# Shaping a nanobody against a zebra mussel lectin domain

How does a binder cover an oily patch of protein while satisfying the charges beside it? The site on this C-type lectin domain-containing protein from Dreissena polymorpha combines aromatic rings, which favor burial, with acidic side chains and loop backbone, which need polar partners wherever water is displaced.

Target sequence: MRLIIVLSFVVSQCIVSYQQSMTRCPDGWVYFRQSCYQFADEMKFSLTEATHHCSSRHAHLAKVESKAEDLFLQDFAGRLYKHVPDHTFANSFWLGGTDSNIEGIWTWYSDDSDLIYTSWPQGHPGPTGDHQDCLILFAPNNYQWYDFECEILAHPLCEIELNVEAAAVVIG

Starting nanobody (VHH): QVQLVESGGGLVQPRGSLRLSCAASGFTERAIAMSWYRQAPGKEREMVSTIYFSIGFTNYSDSVKGRFTISRDNAKNTVYLHMNSLKPEDTAVYYCNAESRKVNPWGQGTQVTVSS

Numbering runs sequentially along each chain, without an antibody scheme. All structures and binding effects here are computed estimates that await experimental confirmation.

Initially, the binder's CDR2 loop presents Tyr52, Ile55 and Phe57 around target Phe138. Binder Ile32 in CDR1, Met47 in the framework and Arg101 in CDR3 meet target Ile152, Asp86 and Glu151, respectively. Each variant is built from and compared with the reference, the best design so far.

## Arg30Leu and Tyr52Phe

Incorporating Arg30Leu and Tyr52Phe is predicted to reduce affinity sharply. In the reference, Arg30 in CDR1 grazes target Glu149, while Tyr52 rests against target Phe89, Phe138 and Pro140 and hydrogen-bonds to the Phe89 backbone. Phenylalanine keeps the ring but lacks the hydroxyl. That loss may matter, but the variant has no reliable binding geometry, and neither mutation is isolated.

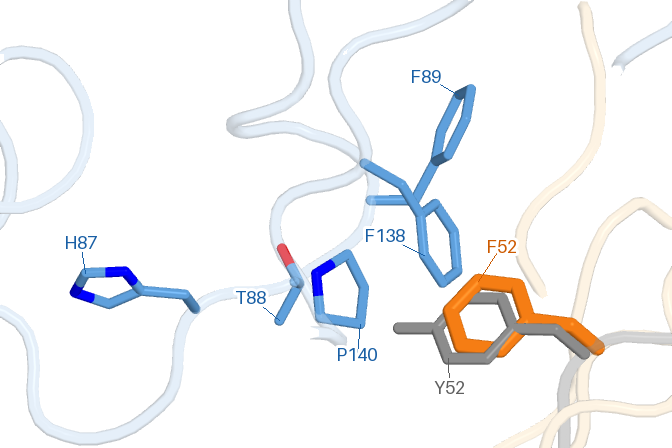
Tyr52Phe with target Phe89, Phe138 and Pro140, showing the old side chain in gray, the new one in orange and target residues in blue. Here and below, any dashes link polar atoms that lie close in one sampled model; the description keeps to bonds found in a majority of the models.

## Tyr52Arg and Ser54Thr

The Tyr52Arg and Ser54Thr variant falls far below the reference in predicted binding, with no dependable placement on the target. Binder Ser54 in CDR2 only brushes target Gln132 and Phe148, so the likelier cause is exchanging Tyr52's ring for a flexible, charged chain among nonpolar neighbors.

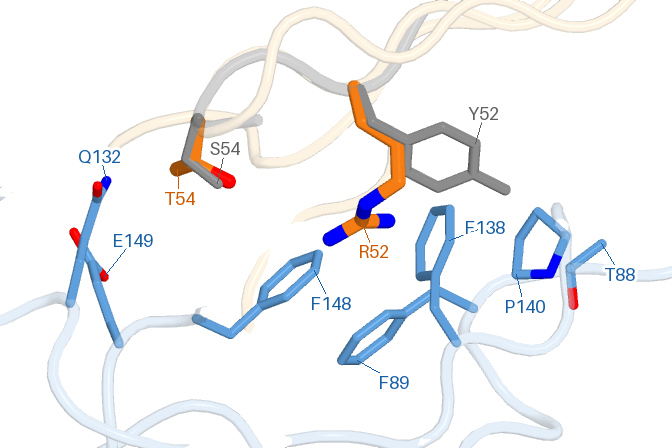
Tyr52Arg and Ser54Thr overlaid on the reference pose, with target Phe89, Gln132, Phe138 and Phe148.

## Tyr52Gln and Phe57Arg

Grafting Tyr52Gln and Phe57Arg onto the reference greatly loosens its modelled grip. Binder Phe57 normally lies against target Phe138, Pro140 and Asn141, sharing the first two with Tyr52. Making both side chains polar plausibly removes the cover from this patch, although the new contacts cannot be established.

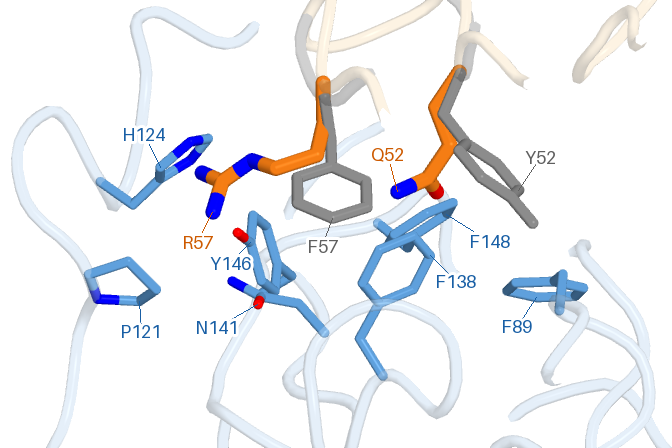
Tyr52Gln and Phe57Arg overlaid on the reference pose, with target Phe89, Phe138 and Asn141.

## Ile55Val and Lys102Tyr

With Ile55Val and Lys102Tyr, the binder is predicted to outperform the reference. Valine, one carbon smaller, gives up target Phe138 but keeps His124, Tyr146 and Phe148. In CDR3, Lys102 has no lasting partner, whereas Tyr102 settles against target Leu153. The added nonpolar contact may help, though either mutation could account for the gain. Both are carried forward.

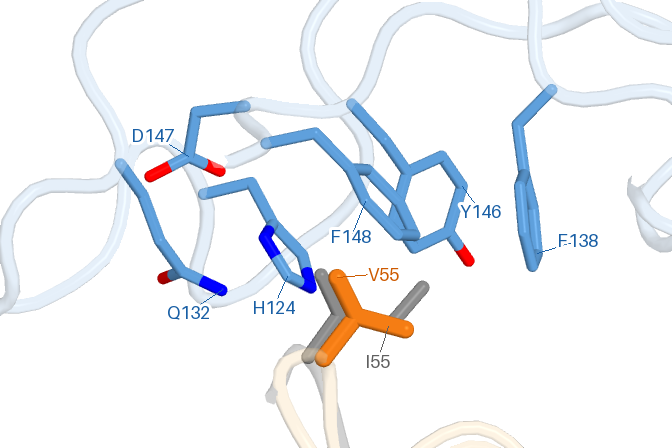
Ile55Val with target His124, Phe138, Tyr146 and Phe148.

## Arg30Lys, Ile32Glu and Tyr52Phe

Together, Arg30Lys, Ile32Glu and Tyr52Phe seem to hurt predicted binding badly, and no convincing complex emerges. In the updated reference, Arg30 forms a salt bridge with target Glu149, and Ile32 touches target Phe89 and Ile152. Placing a carboxylate between those hydrophobic residues is probably costly, and Tyr52's hydroxyl is missing as well.

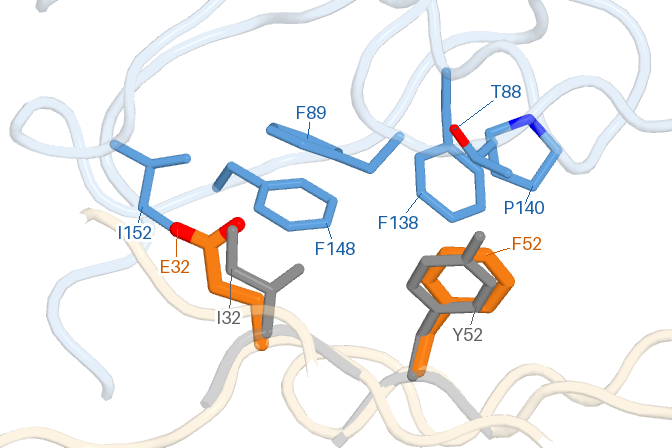
Tyr52Phe and Ile32Glu overlaid on the reference pose, with target Phe89, Phe138 and Ile152.

## Val55Phe and Tyr102Trp

Incorporating Val55Phe and Tyr102Trp is expected to reduce affinity. Binder Phe55 keeps valine's partners and regains target Phe138, but Trp102 loses target Leu153, and a backbone hydrogen bond between binder Ser54 and target Gln132 disappears. Larger rings apparently fit less well here, even when one reaches more of the surface.

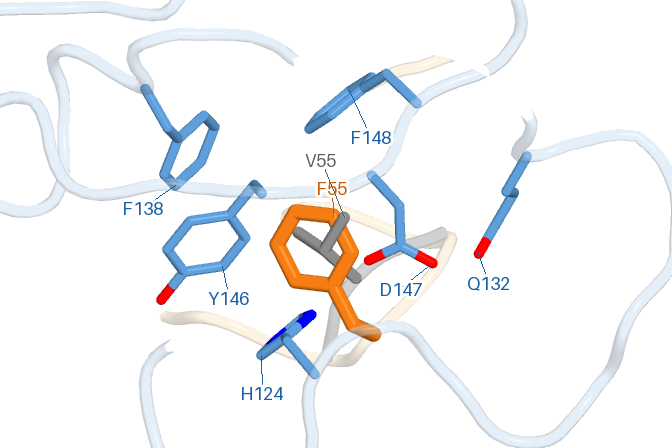
Val55Phe with target His124, Gln132, Phe138 and Tyr146.

## Phe57Lys and Glu99Asp

The Phe57Lys and Glu99Asp variant greatly underperforms the reference in computed binding, and its position on the target is uncertain. Lysine removes the ring that covers target Phe138 and Pro140. Aspartate shortens a CDR3 side chain that only just reaches target Phe89 and Ala90. Either change could contribute.

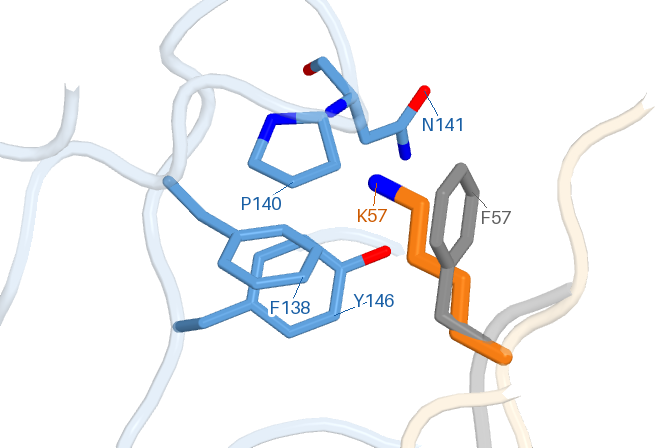
Phe57Lys overlaid on the reference pose, with target Phe138, Pro140 and Asn141.

## Arg30Lys

Grafting Arg30Lys onto the reference leaves its predicted grip about the same. Lysine preserves the salt bridge with target Glu149, so either positive group appears to serve. This suggests that the earlier triple mutant suffers from Ile32Glu, Tyr52Phe or both. The reference retains Arg30.

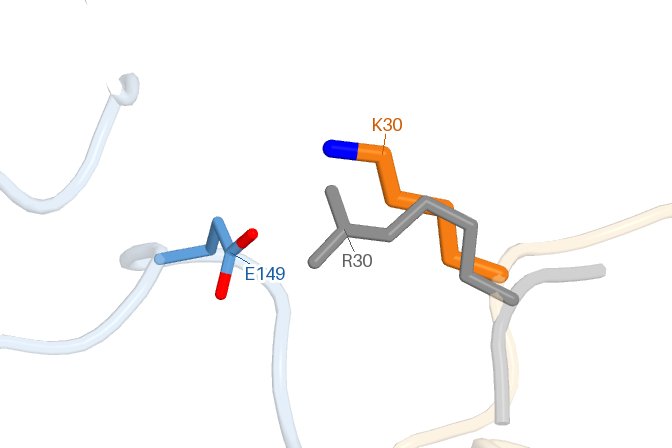
Arg30Lys with target Glu149.

## Val55Leu and Phe57Asp

With Val55Leu and Phe57Asp, the binder is predicted to perform far worse than the reference. Leucine keeps the hydrophobic character of a position facing target His124, Tyr146 and Phe148. Aspartate is the more drastic change, offering a small charged group where a ring meets target Phe138 and Pro140. Without a trustworthy bound structure, it remains only the likelier suspect.

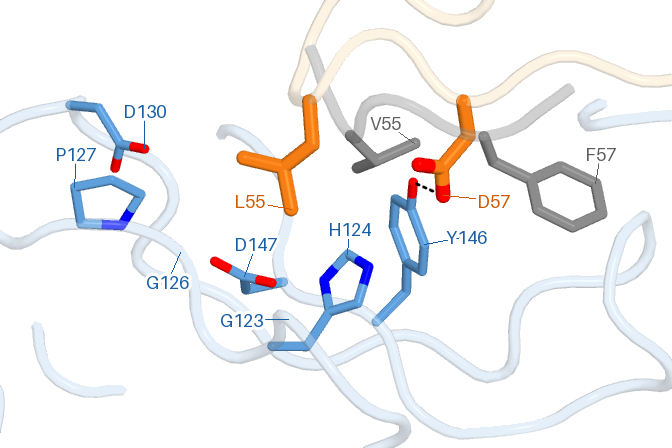
Val55Leu and Phe57Asp with target His124, Asp130, Tyr146 and Asp147.

## Tyr52Arg and Val55Ala

Tyr52Arg with Val55Ala appears to weaken computed binding severely, leaving no well-defined complex. Arginine again replaces the ring beside target Phe89 and Phe138, while alanine offers less surface to target Tyr146 and Phe148. Both mutations probably erode the nonpolar face of CDR2.

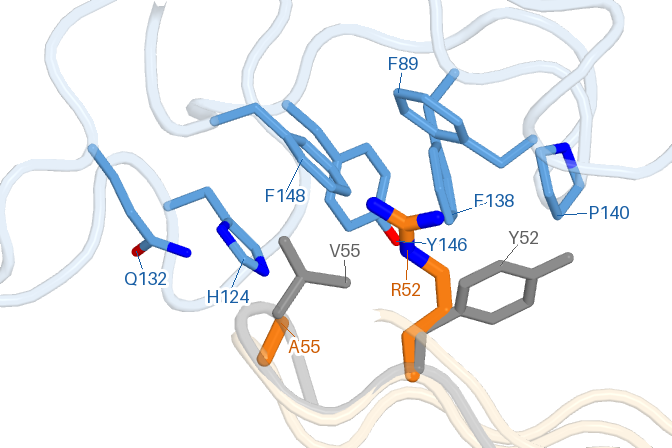
Tyr52Arg and Val55Ala overlaid on the reference pose, with target Phe89, Phe138, Tyr146 and Phe148.

## Val55Arg

Incorporating Val55Arg is predicted to lower affinity. Arginine keeps target His124 and Tyr146, adds Gln132 and forms salt bridges with Asp130 and Asp147. It loses target Phe148, which binder Ile32 and Ser54 now contact. New salt bridges do not guarantee a gain: here they may fail to repay the cost of desolvating and ordering a long, charged side chain.

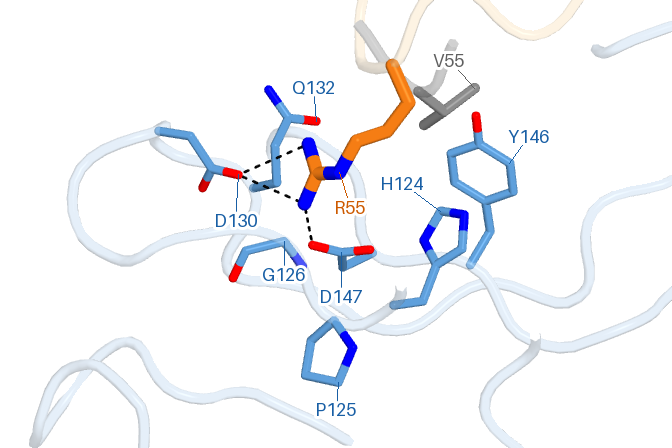
Val55Arg with target His124, Asp130, Tyr146 and Asp147.

## Arg30Asn, Ile32Trp and Phe57Tyr

The variant carrying Arg30Asn, Ile32Trp and Phe57Tyr trails far behind the reference in predicted binding. Asparagine removes the charge paired with target Glu149, tryptophan may crowd target Phe89 and Ile152, and tyrosine adds a hydroxyl to the ring beside target Pro140. No reliable structure distinguishes these explanations.

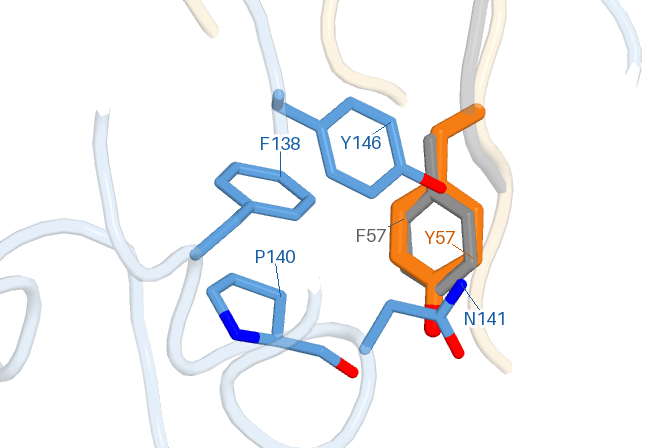
Phe57Tyr overlaid on the reference pose, with target Phe138, Pro140 and Asn141.

## Ser54Lys

Grafting Ser54Lys onto the reference greatly tightens its modelled grip. Serine's hydrogen bonds to target Gln132 give way to salt bridges with target Asp133 and Asp147, plus contact with Phe148 and Glu149. Lysine seems well suited here, laying its hydrocarbon stem along a ring while its amine reaches the acids. Unlike Val55Arg, it adds charge without sacrificing a hydrophobic side chain. Lys54 joins the reference.

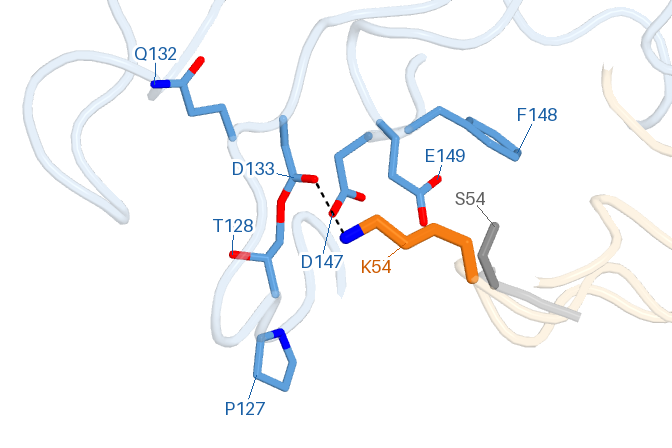
Ser54Lys with target Gln132, Asp133, Asp147 and Phe148.

## Ile32Thr and Arg101Gly

With Ile32Thr and Arg101Gly, the binder is expected to underperform the reference by a wide margin. Threonine keeps target Ile152 but loses Phe89. Glycine forfeits arginine's contacts with target Glu151 and Leu153, including a hydrogen bond to the Glu151 backbone. The salt bridges of binder Arg30 and Lys54 also vanish, suggesting that the disturbance spreads across the interface.

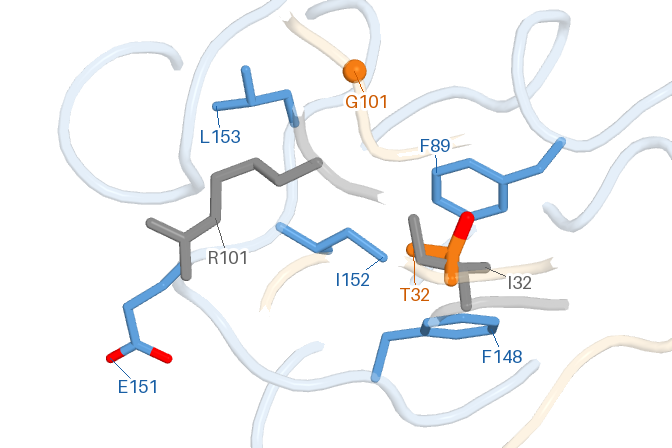
Ile32Thr and Arg101Gly with target Phe89, Glu151, Ile152 and Leu153.

## Ala31Phe, Ala33Ser and Arg101Ser

Together, Ala31Phe, Ala33Ser and Arg101Ser seem to help predicted binding. Neither CDR1 position has a steady target partner before or after. Binder Ser101 leaves target Glu151, stays against Leu153 and hydrogen-bonds to that leucine's backbone. Binder Glu99 now rests on target Phe89 and bonds to its backbone, while the salt bridges from Arg30 to target Glu149 and from Lys54 to target Asp147 are lost.

The loops may be settling into a better fit, but no single mutation can take the credit. All three are carried forward.

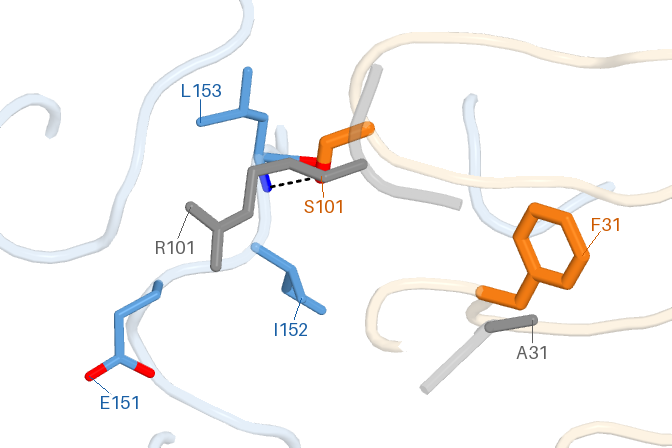
Arg101Ser and Ala31Phe with target Glu151, Ile152 and Leu153.

## Ser101Pro

Incorporating Ser101Pro is predicted to reduce affinity greatly. Proline merely skims target Ile152 and Leu153, without serine's hydrogen bond. Binder Tyr102 also loses target Leu153, and Glu99 loses its bond to the target's Phe89 backbone, although binder Ile32 gains target Ile152. Proline cannot donate a hydrogen bond and restricts the backbone, so it probably reshapes CDR3.

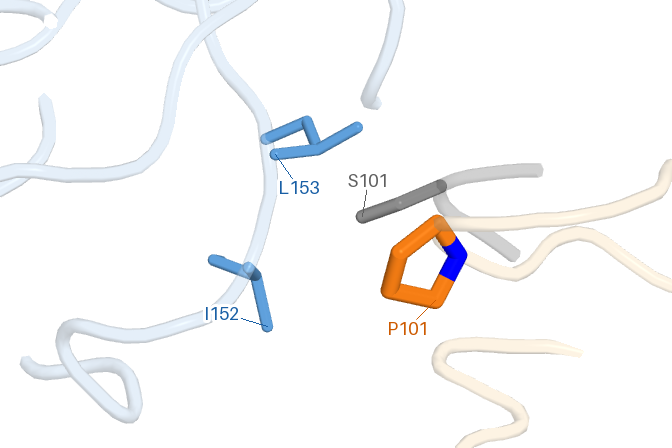
Ser101Pro with target Ile152 and Leu153.

## Lys54Arg, Val55Lys and Phe57Ser

The Lys54Arg, Val55Lys and Phe57Ser variant falls far short of the reference in computed binding and cannot be placed with confidence. Arginine preserves the positive charge that pairs with target Asp133, but the other mutations remove hydrophobic partners of target Phe138, Tyr146 and Phe148. Extra charge seems a poor substitute for that packing.

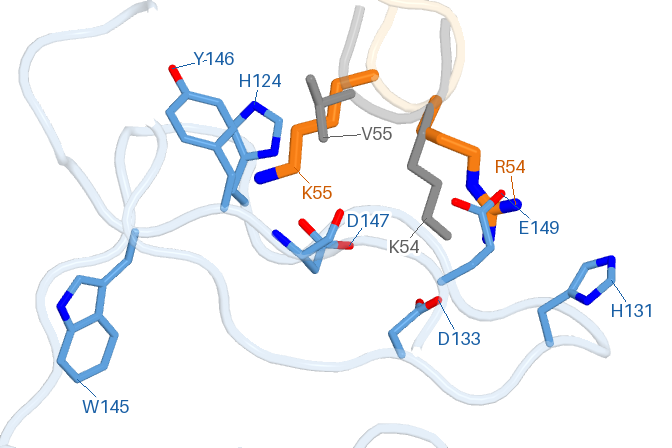
Val55Lys and Lys54Arg overlaid on the reference pose, with target His124, Asp133, Tyr146 and Asp147.

## The resulting design

The best design combines Ala31Phe, Ala33Ser, Ser54Lys, Ile55Val, Arg101Ser and Lys102Tyr. It is predicted to bind far better than the starting nanobody, through a confidently modelled interface.

Final sequence: QVQLVESGGGLVQPRGSLRLSCAASGFTERFISMSWYRQAPGKEREMVSTIYFKVGFTNYSDSVKGRFTISRDNAKNTVYLHMNSLKPEDTAVYYCNAESSYVNPWGQGTQVTVSS

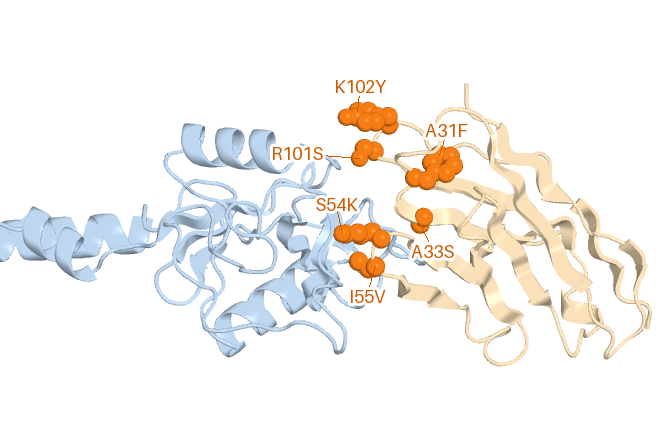
The whole final complex, with the target in pale blue, the binder in pale orange and side chains that differ from the start as orange spheres.

## What this target wants from a binder

The predictions favor a hydrophobic CDR2 face, with Tyr52 and Phe57 over target Phe138 and Pro140, and a compact Val55 against target His124, Tyr146 and Phe148. Every variant altering Tyr52 or Phe57 fares far worse, although neither is mutated alone. Tyr52's initial hydrogen bond is absent from the final model, so the need for its hydroxyl remains unsettled. Beside this face, lysine at binder position 54, paired with target Asp133, gives the clearest individual gain.

Around that center, the models favor nonpolar Ile32 against target Phe89, while Met47, never varied, stays against target Asp86. In CDR3 they favor polar side chains that engage the target's loop backbone. Binder Glu99 hydrogen-bonds to target Thr88 and the backbone of Phe89 and Ala90, and binder Ser101 bonds to the backbone of target Leu153, with Tyr102 packed alongside.

The predictions argue against arginine at binder position 55 and proline at 101. Less directly, they discourage polar replacements at 32, 52 and 57, and enlarging 55 and 102 together. Added charge appears most useful where it reaches the target's acids and leaves the hydrophobic contacts intact.